The target is an ESAT-6-like protein from Microbacterium.

Target sequence: MGDGFTVETGALRADGALWEGWGDALAEGAASISDQFEYWAFSDQPGFENLRDEYFAAAADLRQKVQDGSRIMQAMGKRLEQIATIYENVEDENRLDIQGA

Starting minibinder sequence: SEKEMAGKEISETPSALMSIIEEAIAIVFELIRKMREAIRKSTDSDEAKKAEKIIKTLLKILDFLEKLLDKLKEFFEELEKDD

A model of the two together, with the target as the first chain:
Amino acid sequence: MGDGFTVETGALRADGALWEGWGDALAEGAASISDQFEYWAFSDQPGFENLRDEYFAAAADLRQKVQDGSRIMQAMGKRLEQIATIYENVEDENRLDIQGA
Amino acid sequence: SEKEMAGKEISETPSALMSIIEEAIAIVFELIRKMREAIRKSTDSDEAKKAEKIIKTLLKILDFLEKLLDKLKEFFEELEKDD
Repeated sequence: MGDGFTVETGALRADGALWEGWGDALAEGAASISDQFEYWAFSDQPGFENLRDEYFAAAADLRQKVQDGSRIMQAMGKRLEQIATIYENVEDENRLDIQGA
Repeated sequence: SEKEMAGKEISETPSALMSIIEEAIAIVFELIRKMREAIRKSTDSDEAKKAEKIIKTLLKILDFLEKLLDKLKEFFEELEKDD
């Protein structure tokens, strides 16, 4: 489909760095969830005892989701950089064909 | 070919990631709701104060996740316009 448009590989690389930064922020968030989880686990007061078990399960689930999201964001960043390299190689070959002909 | 590969990988990410972040938001929101309910039932002011501090932290996490979801939606909307 549509191969006649100009590709801005610099924008792809900038988006890649953004995705990796978001992934790093999520990974830091997962550590923060773990610290709060340990603090909450020690509360045995009436009205809170059932909440401790629910918090424990929810915090573990949240940490897993944040870790999965971090992995996906970092992978997207790597792929955008790879795509930018692919387009740069195609662009260089097209320029050489024009000049060398 | 290479453009097809690029489009395929970008299109495979959005729904899985948005679902993960939306589910994370739902977990945090439900925790805050349950903690506020426990505070209303509690007569122990020390435990209520501890729970309020945890709620403040959960609200910061919720704000972060909601802003991230907005950025993701904006990013994917721009991809649709450019495609």

All structures and binding outcomes here are computational predictions, and none has been measured.

## Variant 1

Is K3R/E23K/I27S/E47R likely to hurt the interaction with the target?

Result: Yes, predicted binding falls sharply, and the starting design remains the parent. No reliable pose emerges, so explanations are tentative. Binder Glu23 forms a salt bridge with target Lys65, which a lysine would repel. Serine is probably too short to replace binder Ile27 against target Ala58, Asp61, Leu62 and Lys65.

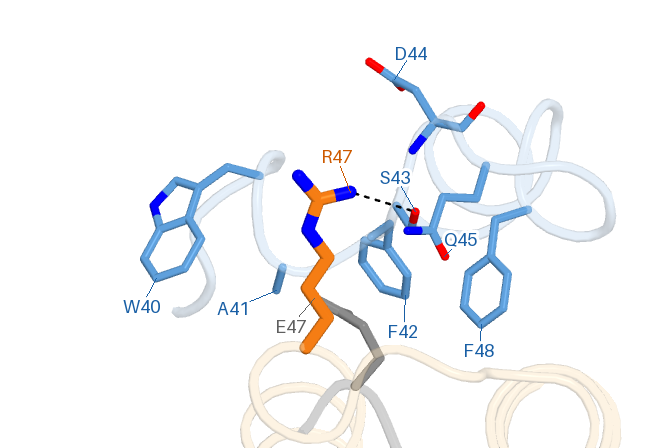
E47R near target Ser43, Asp44 and Phe48, with the old side chain gray, the new one orange and target residues blue. Here and below, any dashes link polar atoms that lie close in one sampled model; the discussion ignores those that don't recur across predictions.

## Variant 2

Is L31M/E47S/I61A/E74K likely to make the binder stickier?

Result: No, it is likely about as sticky, and the parent stays. Binder Met31 covers target Tyr55 and Ala58 as leucine does. Binder Ser47 gives up a hydrogen bond to target Ser43 but still meets Phe48, while binder Ala61 picks up target Ile33. These small trades may cancel.

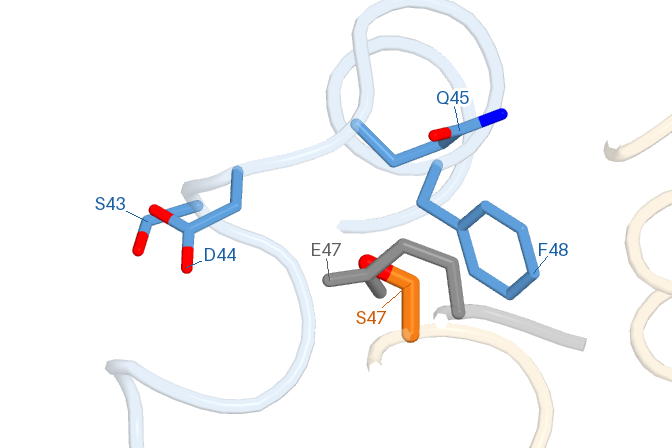
E47S beside target Ser43 and Phe48.

## Variant 3

Is E9W/F64Y/K71R/F76L likely to be harmful to binding?

Result: Yes, likely harmful, so it is set aside. Binder Trp9 trades a salt bridge with target Arg79 for broader packing, and binder Leu76 loses target Trp19. Binder Tyr64 hydrogen-bonds to the backbone of target Ala25 and Leu26, bringing a hydroxyl into a previously nonpolar contact. That may be costly, but the contacts single out no cause.

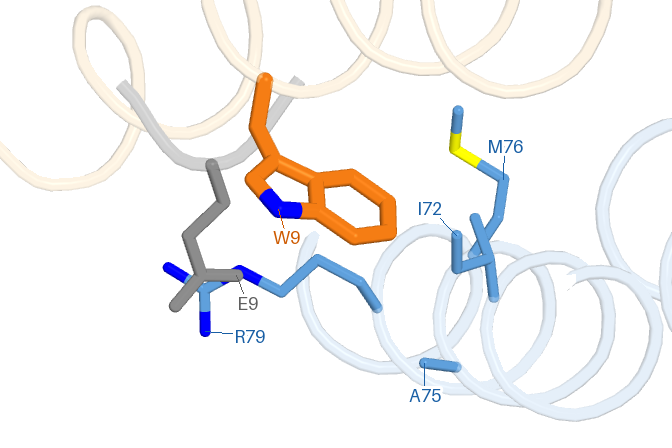
E9W beside target Ala75, Met76 and Arg79.

## Variant 4

Is K3M/L31N/K34Y/M35P predicted to bind more strongly?

Result: No, it appears to bind far more weakly, and the parent stands. The complex cannot be modelled with confidence. Proline at binder position 35 probably disrupts helix 2, where methionine rests on target Leu51. Binder Asn31 would put a polar group against target Tyr55 and Ala58, and binder Tyr34 cannot keep the salt bridge to target Glu54.

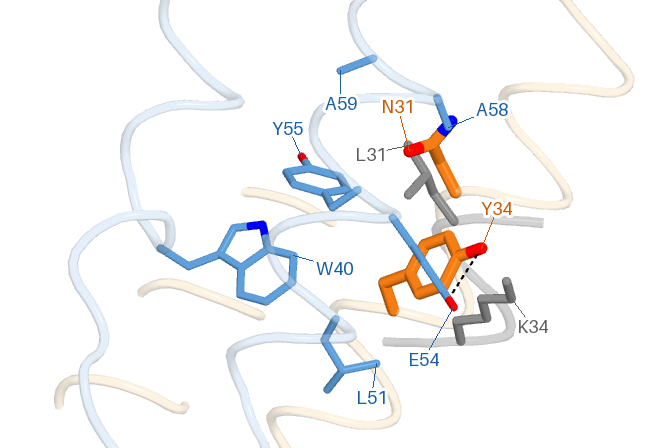
K34Y and L31N near target Glu54, Tyr55 and Ala58.

## Variant 5

If we swap in K3Y/E9D/E23Y/F76Y, does the binder hold on any differently?

Result: Yes, its predicted hold weakens, and the edits are discarded. Binder Asp9 and Tyr23 give up salt bridges to target Arg79 and Lys65, and binder Tyr76 only grazes target Trp19. Binder position 3 moves from target Tyr87 to Leu12. No single change can be blamed.

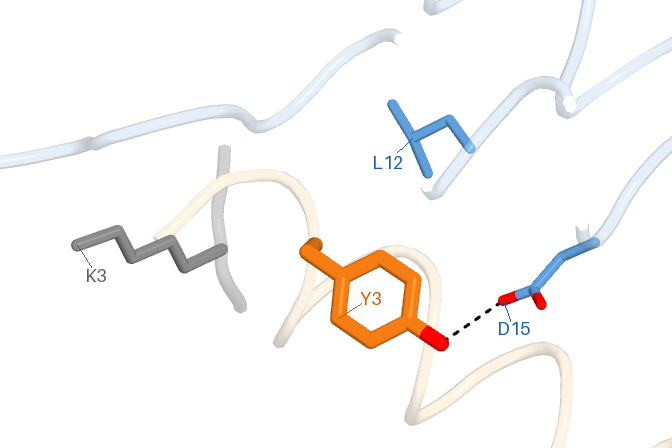
K3Y near target Leu12 and Asp15, with the old binder laid onto the new pose.

## Variant 6

Would dropping I27A/I54L/L65F/L68K from the panel mean missing a better binder?

Result: No, predicted binding declines steeply, so it goes. Binder Ala27 keeps only a faint contact with target Asp61. Binder Lys68 retains target Trp22 but leaves Leu26 and Met73, a greasy patch ill suited to a charge. Binder Leu54 and Phe65 gain packing, yet the pose shifts, suggesting that these gains cannot replace the lost anchors.

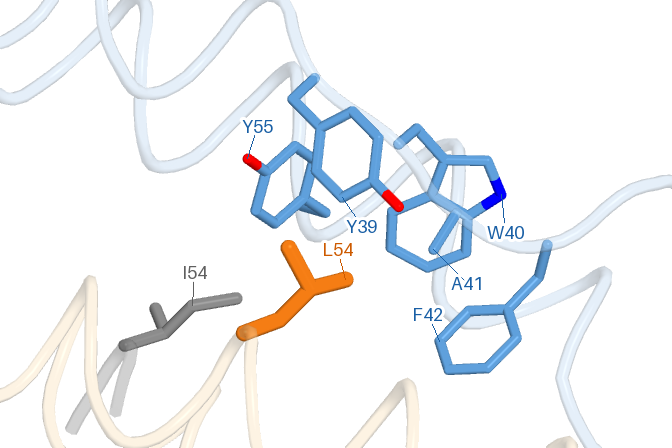
I54L beside target Tyr39, Trp40 and Phe42.

## Variant 7

Is I20D/I61Q likely to hurt the interaction?

Result: Yes, it likely hurts a great deal, and the parent is kept. There is no dependable pose to inspect. Binder Ile20 lies against target Lys65 and Asp68, so aspartate would remove nonpolar surface and bring like charges together. Binder Ile61 has no steady target contact, though glutamine there could disturb the binder's own packing.

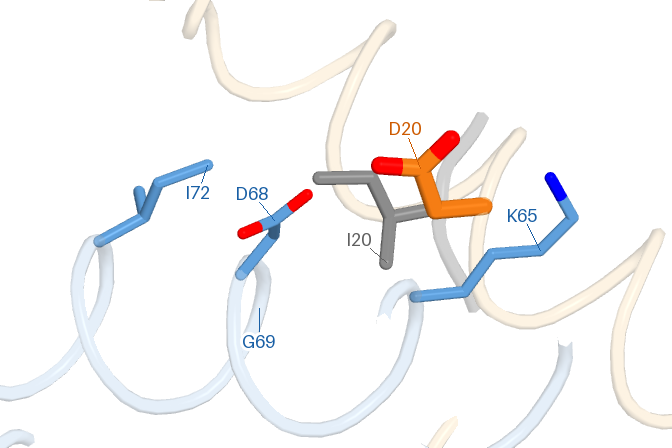
I20D near target Lys65, Asp68 and Ile72.

## Variant 8

Is K3R/A6V/F75N/F76D likely to make the binder stickier?

Result: No, likely less sticky, so the parent is unchanged. Binder Arg3 and Val6 preserve their contacts with target Tyr87 and Ile83. In helix 3, however, binder Phe75 and Phe76 both cover target Trp19, whereas Asn75 hardly reaches it and Asp76 leaves it. Small polar groups are probably poor partners for this large ring.

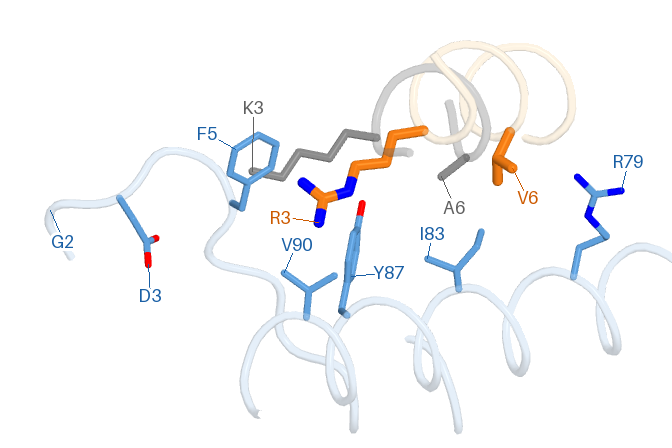
K3R and A6V near target Phe5, Ile83 and Tyr87.

## Variant 9

Is E23Q/A51F/I54R/F76I likely to be harmful to binding?

Result: No, likely beneficial, and this becomes the parent. Binder position 51 goes from touching target Phe48 to packing among Trp40, Ala41, Phe42 and Tyr55. Binder Arg54, replacing an isoleucine on target Trp40, hydrogen-bonds to target Tyr55 and the backbone of Gln36 and Tyr39. Together they plausibly drive the gain, though neither is tested alone.

Binder Gln23 loses the salt bridge to target Lys65, and binder Ile76 loses target Trp19. Those losses therefore seem insufficient to explain the earlier declines.

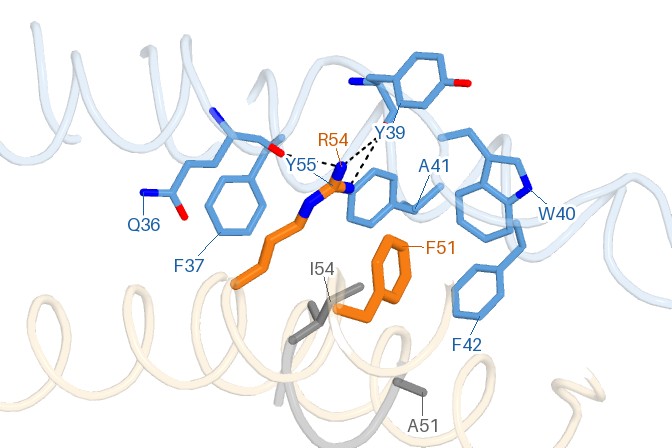
I54R and A51F among target Gln36, Tyr39, Trp40, Phe42 and Tyr55.

## Variant 10

Is T13S/L31M/K34I/E47N predicted to bind more strongly?

Result: Yes, it appears to bind more strongly and is carried forward. Binder Ile34 exchanges the salt bridge to target Glu54 for added packing on Tyr55. Binder Met31 keeps target Tyr55 and Ala59, leaves Phe37 and adds Ala58 and Leu62. Better nonpolar coverage may outweigh the lighter contacts of binder Ser13 and Asn47. L31M also appears in neutral variant 2, so its benefit may depend on its neighbours.

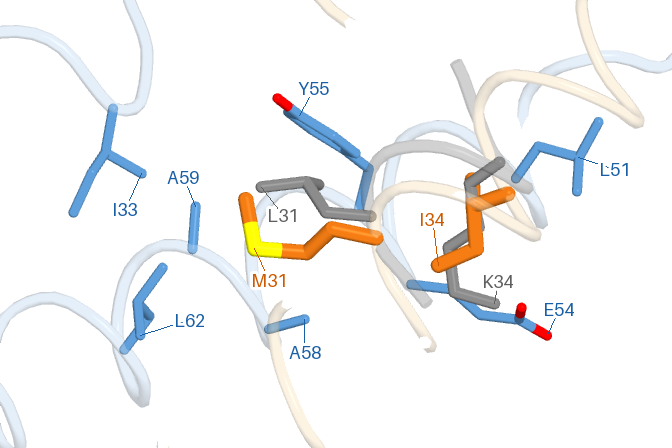
L31M and K34I against target Leu51, Glu54, Tyr55, Ala58 and Leu62.

## Variant 11

If we swap in K3H/E9P/S13F/I27Q, does the binder hold on any differently?

Result: Not really; the predicted hold is similar, and the parent stays. Binder Gln27 preserves packing on target Ala58, Asp61 and Leu62 and adds a hydrogen bond to Asp61. Given the serine and alanine variants, reach may matter more here than strict hydrophobicity. Binder Phe13 gains packing around target Met76, perhaps offsetting what binder His3 and Pro9 lose at target Tyr87 and Arg79.

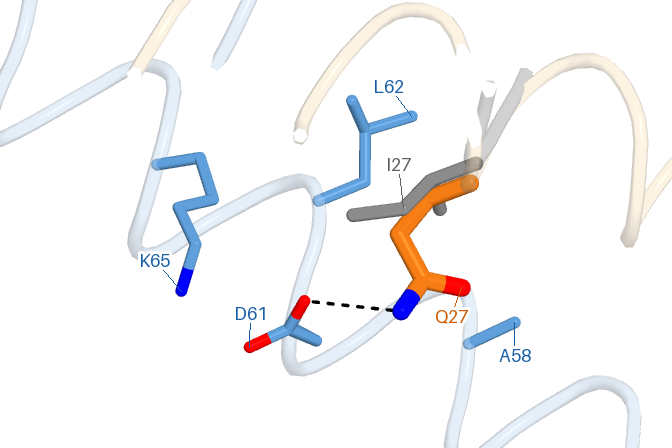
I27Q beside target Ala58, Asp61 and Leu62.

## Variant 12

Would dropping F51Y/L68I/K71V/F75A from the panel mean missing a better binder?

Result: No, predicted binding declines, and it is dropped. Binder Ile68 only brushes target Trp22 and Met73, which leucine packs against. Binder Ala75 keeps target Trp19 but loses Met76 and Leu80. This thinner packing probably outweighs the new hydrogen bond from binder Tyr51 to the backbone of target Ser43.

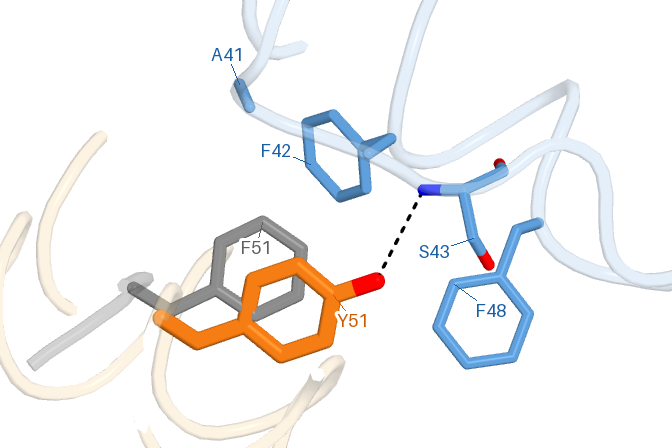
F51Y beside target Phe42, Ser43 and Phe48.

## Variant 13

Is E52K/E66K likely to hurt the interaction?

Result: No, it probably stays about the same, and the parent is retained. Both positions lie on binder helix 3 without steady target contact, before or after, which may be why reversing their charges matters little.

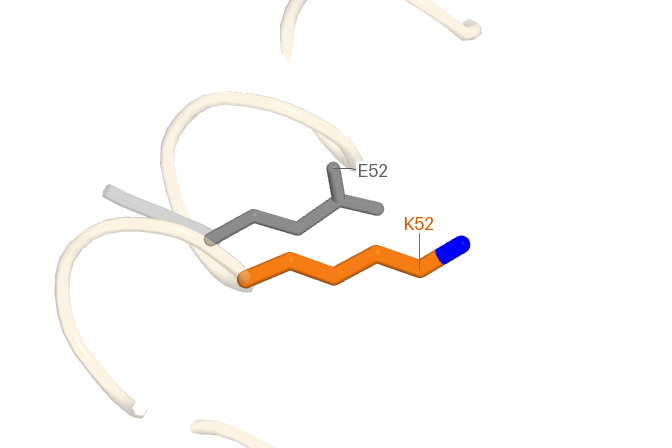
E52K, with no target residue close enough to be drawn.

## Variant 14

Is E9K/M35L likely to make the binder stickier?

Result: Yes, likely stickier, and it becomes the parent. Binder Lys9 abandons the salt bridge to target Arg79, while binder Leu35 meets target Phe42 and Tyr55 just as methionine does. Binder Ile34 gains target Phe42 and binder Arg54 gains target Ile33, although the two chains' Asp44 residues draw close. The fit may be subtly better, but the contacts do not clearly explain the gain.

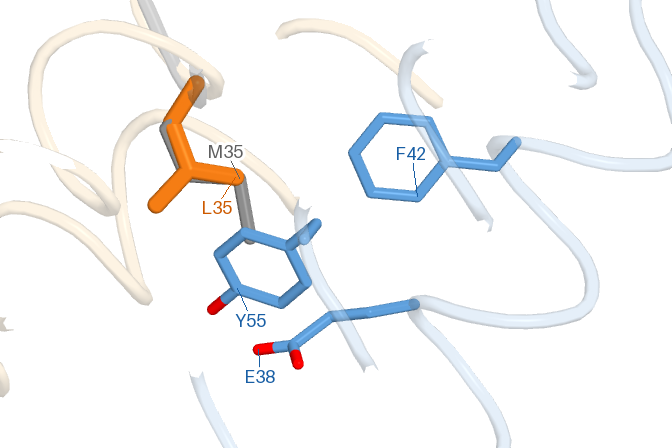
M35L beside target Phe42 and Tyr55.

## Variant 15

Is K3R/K67F likely to be harmful to binding?

Result: No, likely neutral, so the parent stays. Neither original lysine has a steady target contact. Binder Arg3 now skims target Ile86 and binder Phe67 packs on target Trp22, but these additions seem too peripheral to matter.

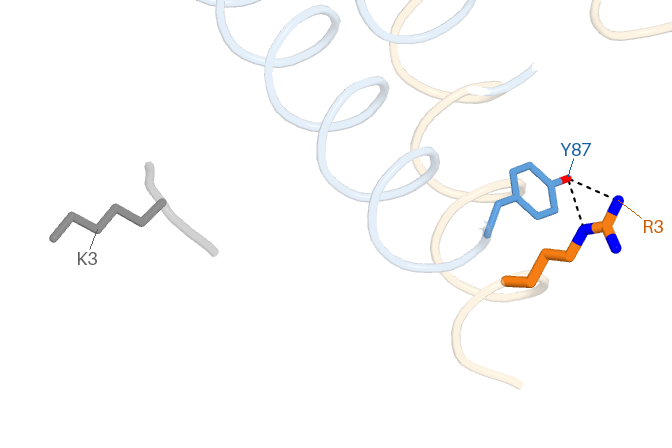
K3R near target Tyr87, with the old binder laid onto the new pose.

## Variant 16

Is E2I/I21A/F51L/F75I predicted to bind more strongly?

Result: No, it appears to bind far more weakly and is not kept. Binder Ile75 loses target Met76 and Leu80, as alanine does. Binder Leu51 still meets target Ala41 and Phe42, but with less bulk, and binder Ile2 gains target Ile86. Binder position 21 has no steady target contact, so alanine might loosen the binder's own core. The visible losses only partly explain so large a drop.

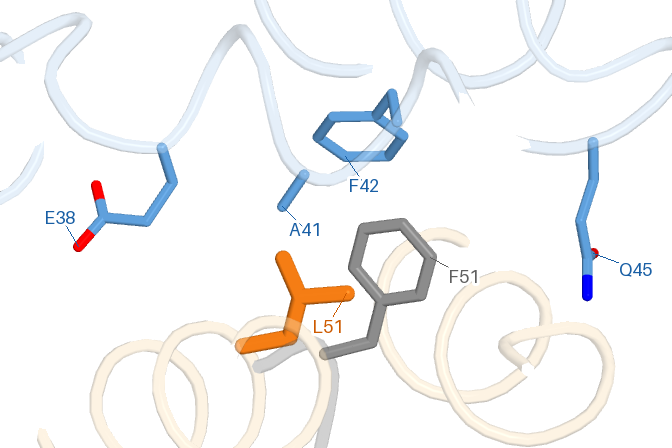
F51L beside target Ala41 and Phe42.

## What the predictions favor

The best design is variant 14, predicted to bind far better than the start. It carries E9K/T13S/E23Q/L31M/K34I/M35L/E47N/A51F/I54R/F76I.

Final sequence: SEKEMAGKKISESPSALMSIIEQAIAIVFEMIRILREAIRKSTDSDNAKKFEKRIKTLLKILDFLEKLLDKLKEFIEELEKDD

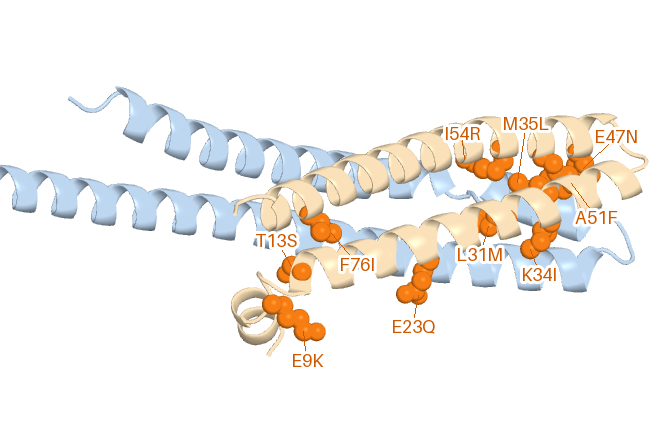
The whole final complex, with the target pale blue, the binder pale orange and side chains that differ from the start as orange spheres.

The predictions favor broad nonpolar coverage from binder helices 2 and 3, though grouped edits leave individual credit uncertain. On helix 2, Leu17 covers target Ile72, Met73 and Met76, and Ile20 lies against target Lys65 and Asp68. Position 27 suits a side chain that reaches target Leu62, such as isoleucine or glutamine. Hydrophobic residues at 31, 34 and 35 surround target Tyr55.

On helix 3, the favored pairing is phenylalanine at 51, against target Ala41 and Phe42, and arginine at 54, which finally forms salt bridges with target Asp35 and Glu38. Binder Phe64, Leu68 and Phe75 cover the patch formed by target Trp19, Trp22, Leu26, Met73, Met76 and Leu80. Every variant that replaces one of these three has weaker predicted binding.

The predictions argue against short side chains at binder positions 27 and 75, charges at 20 and 68, and proline within helix 2. The starting salt bridges from binder positions 9, 23 and 34 appear dispensable, and extra contacts at the rim are expected to add little while the central packing is what most needs protecting.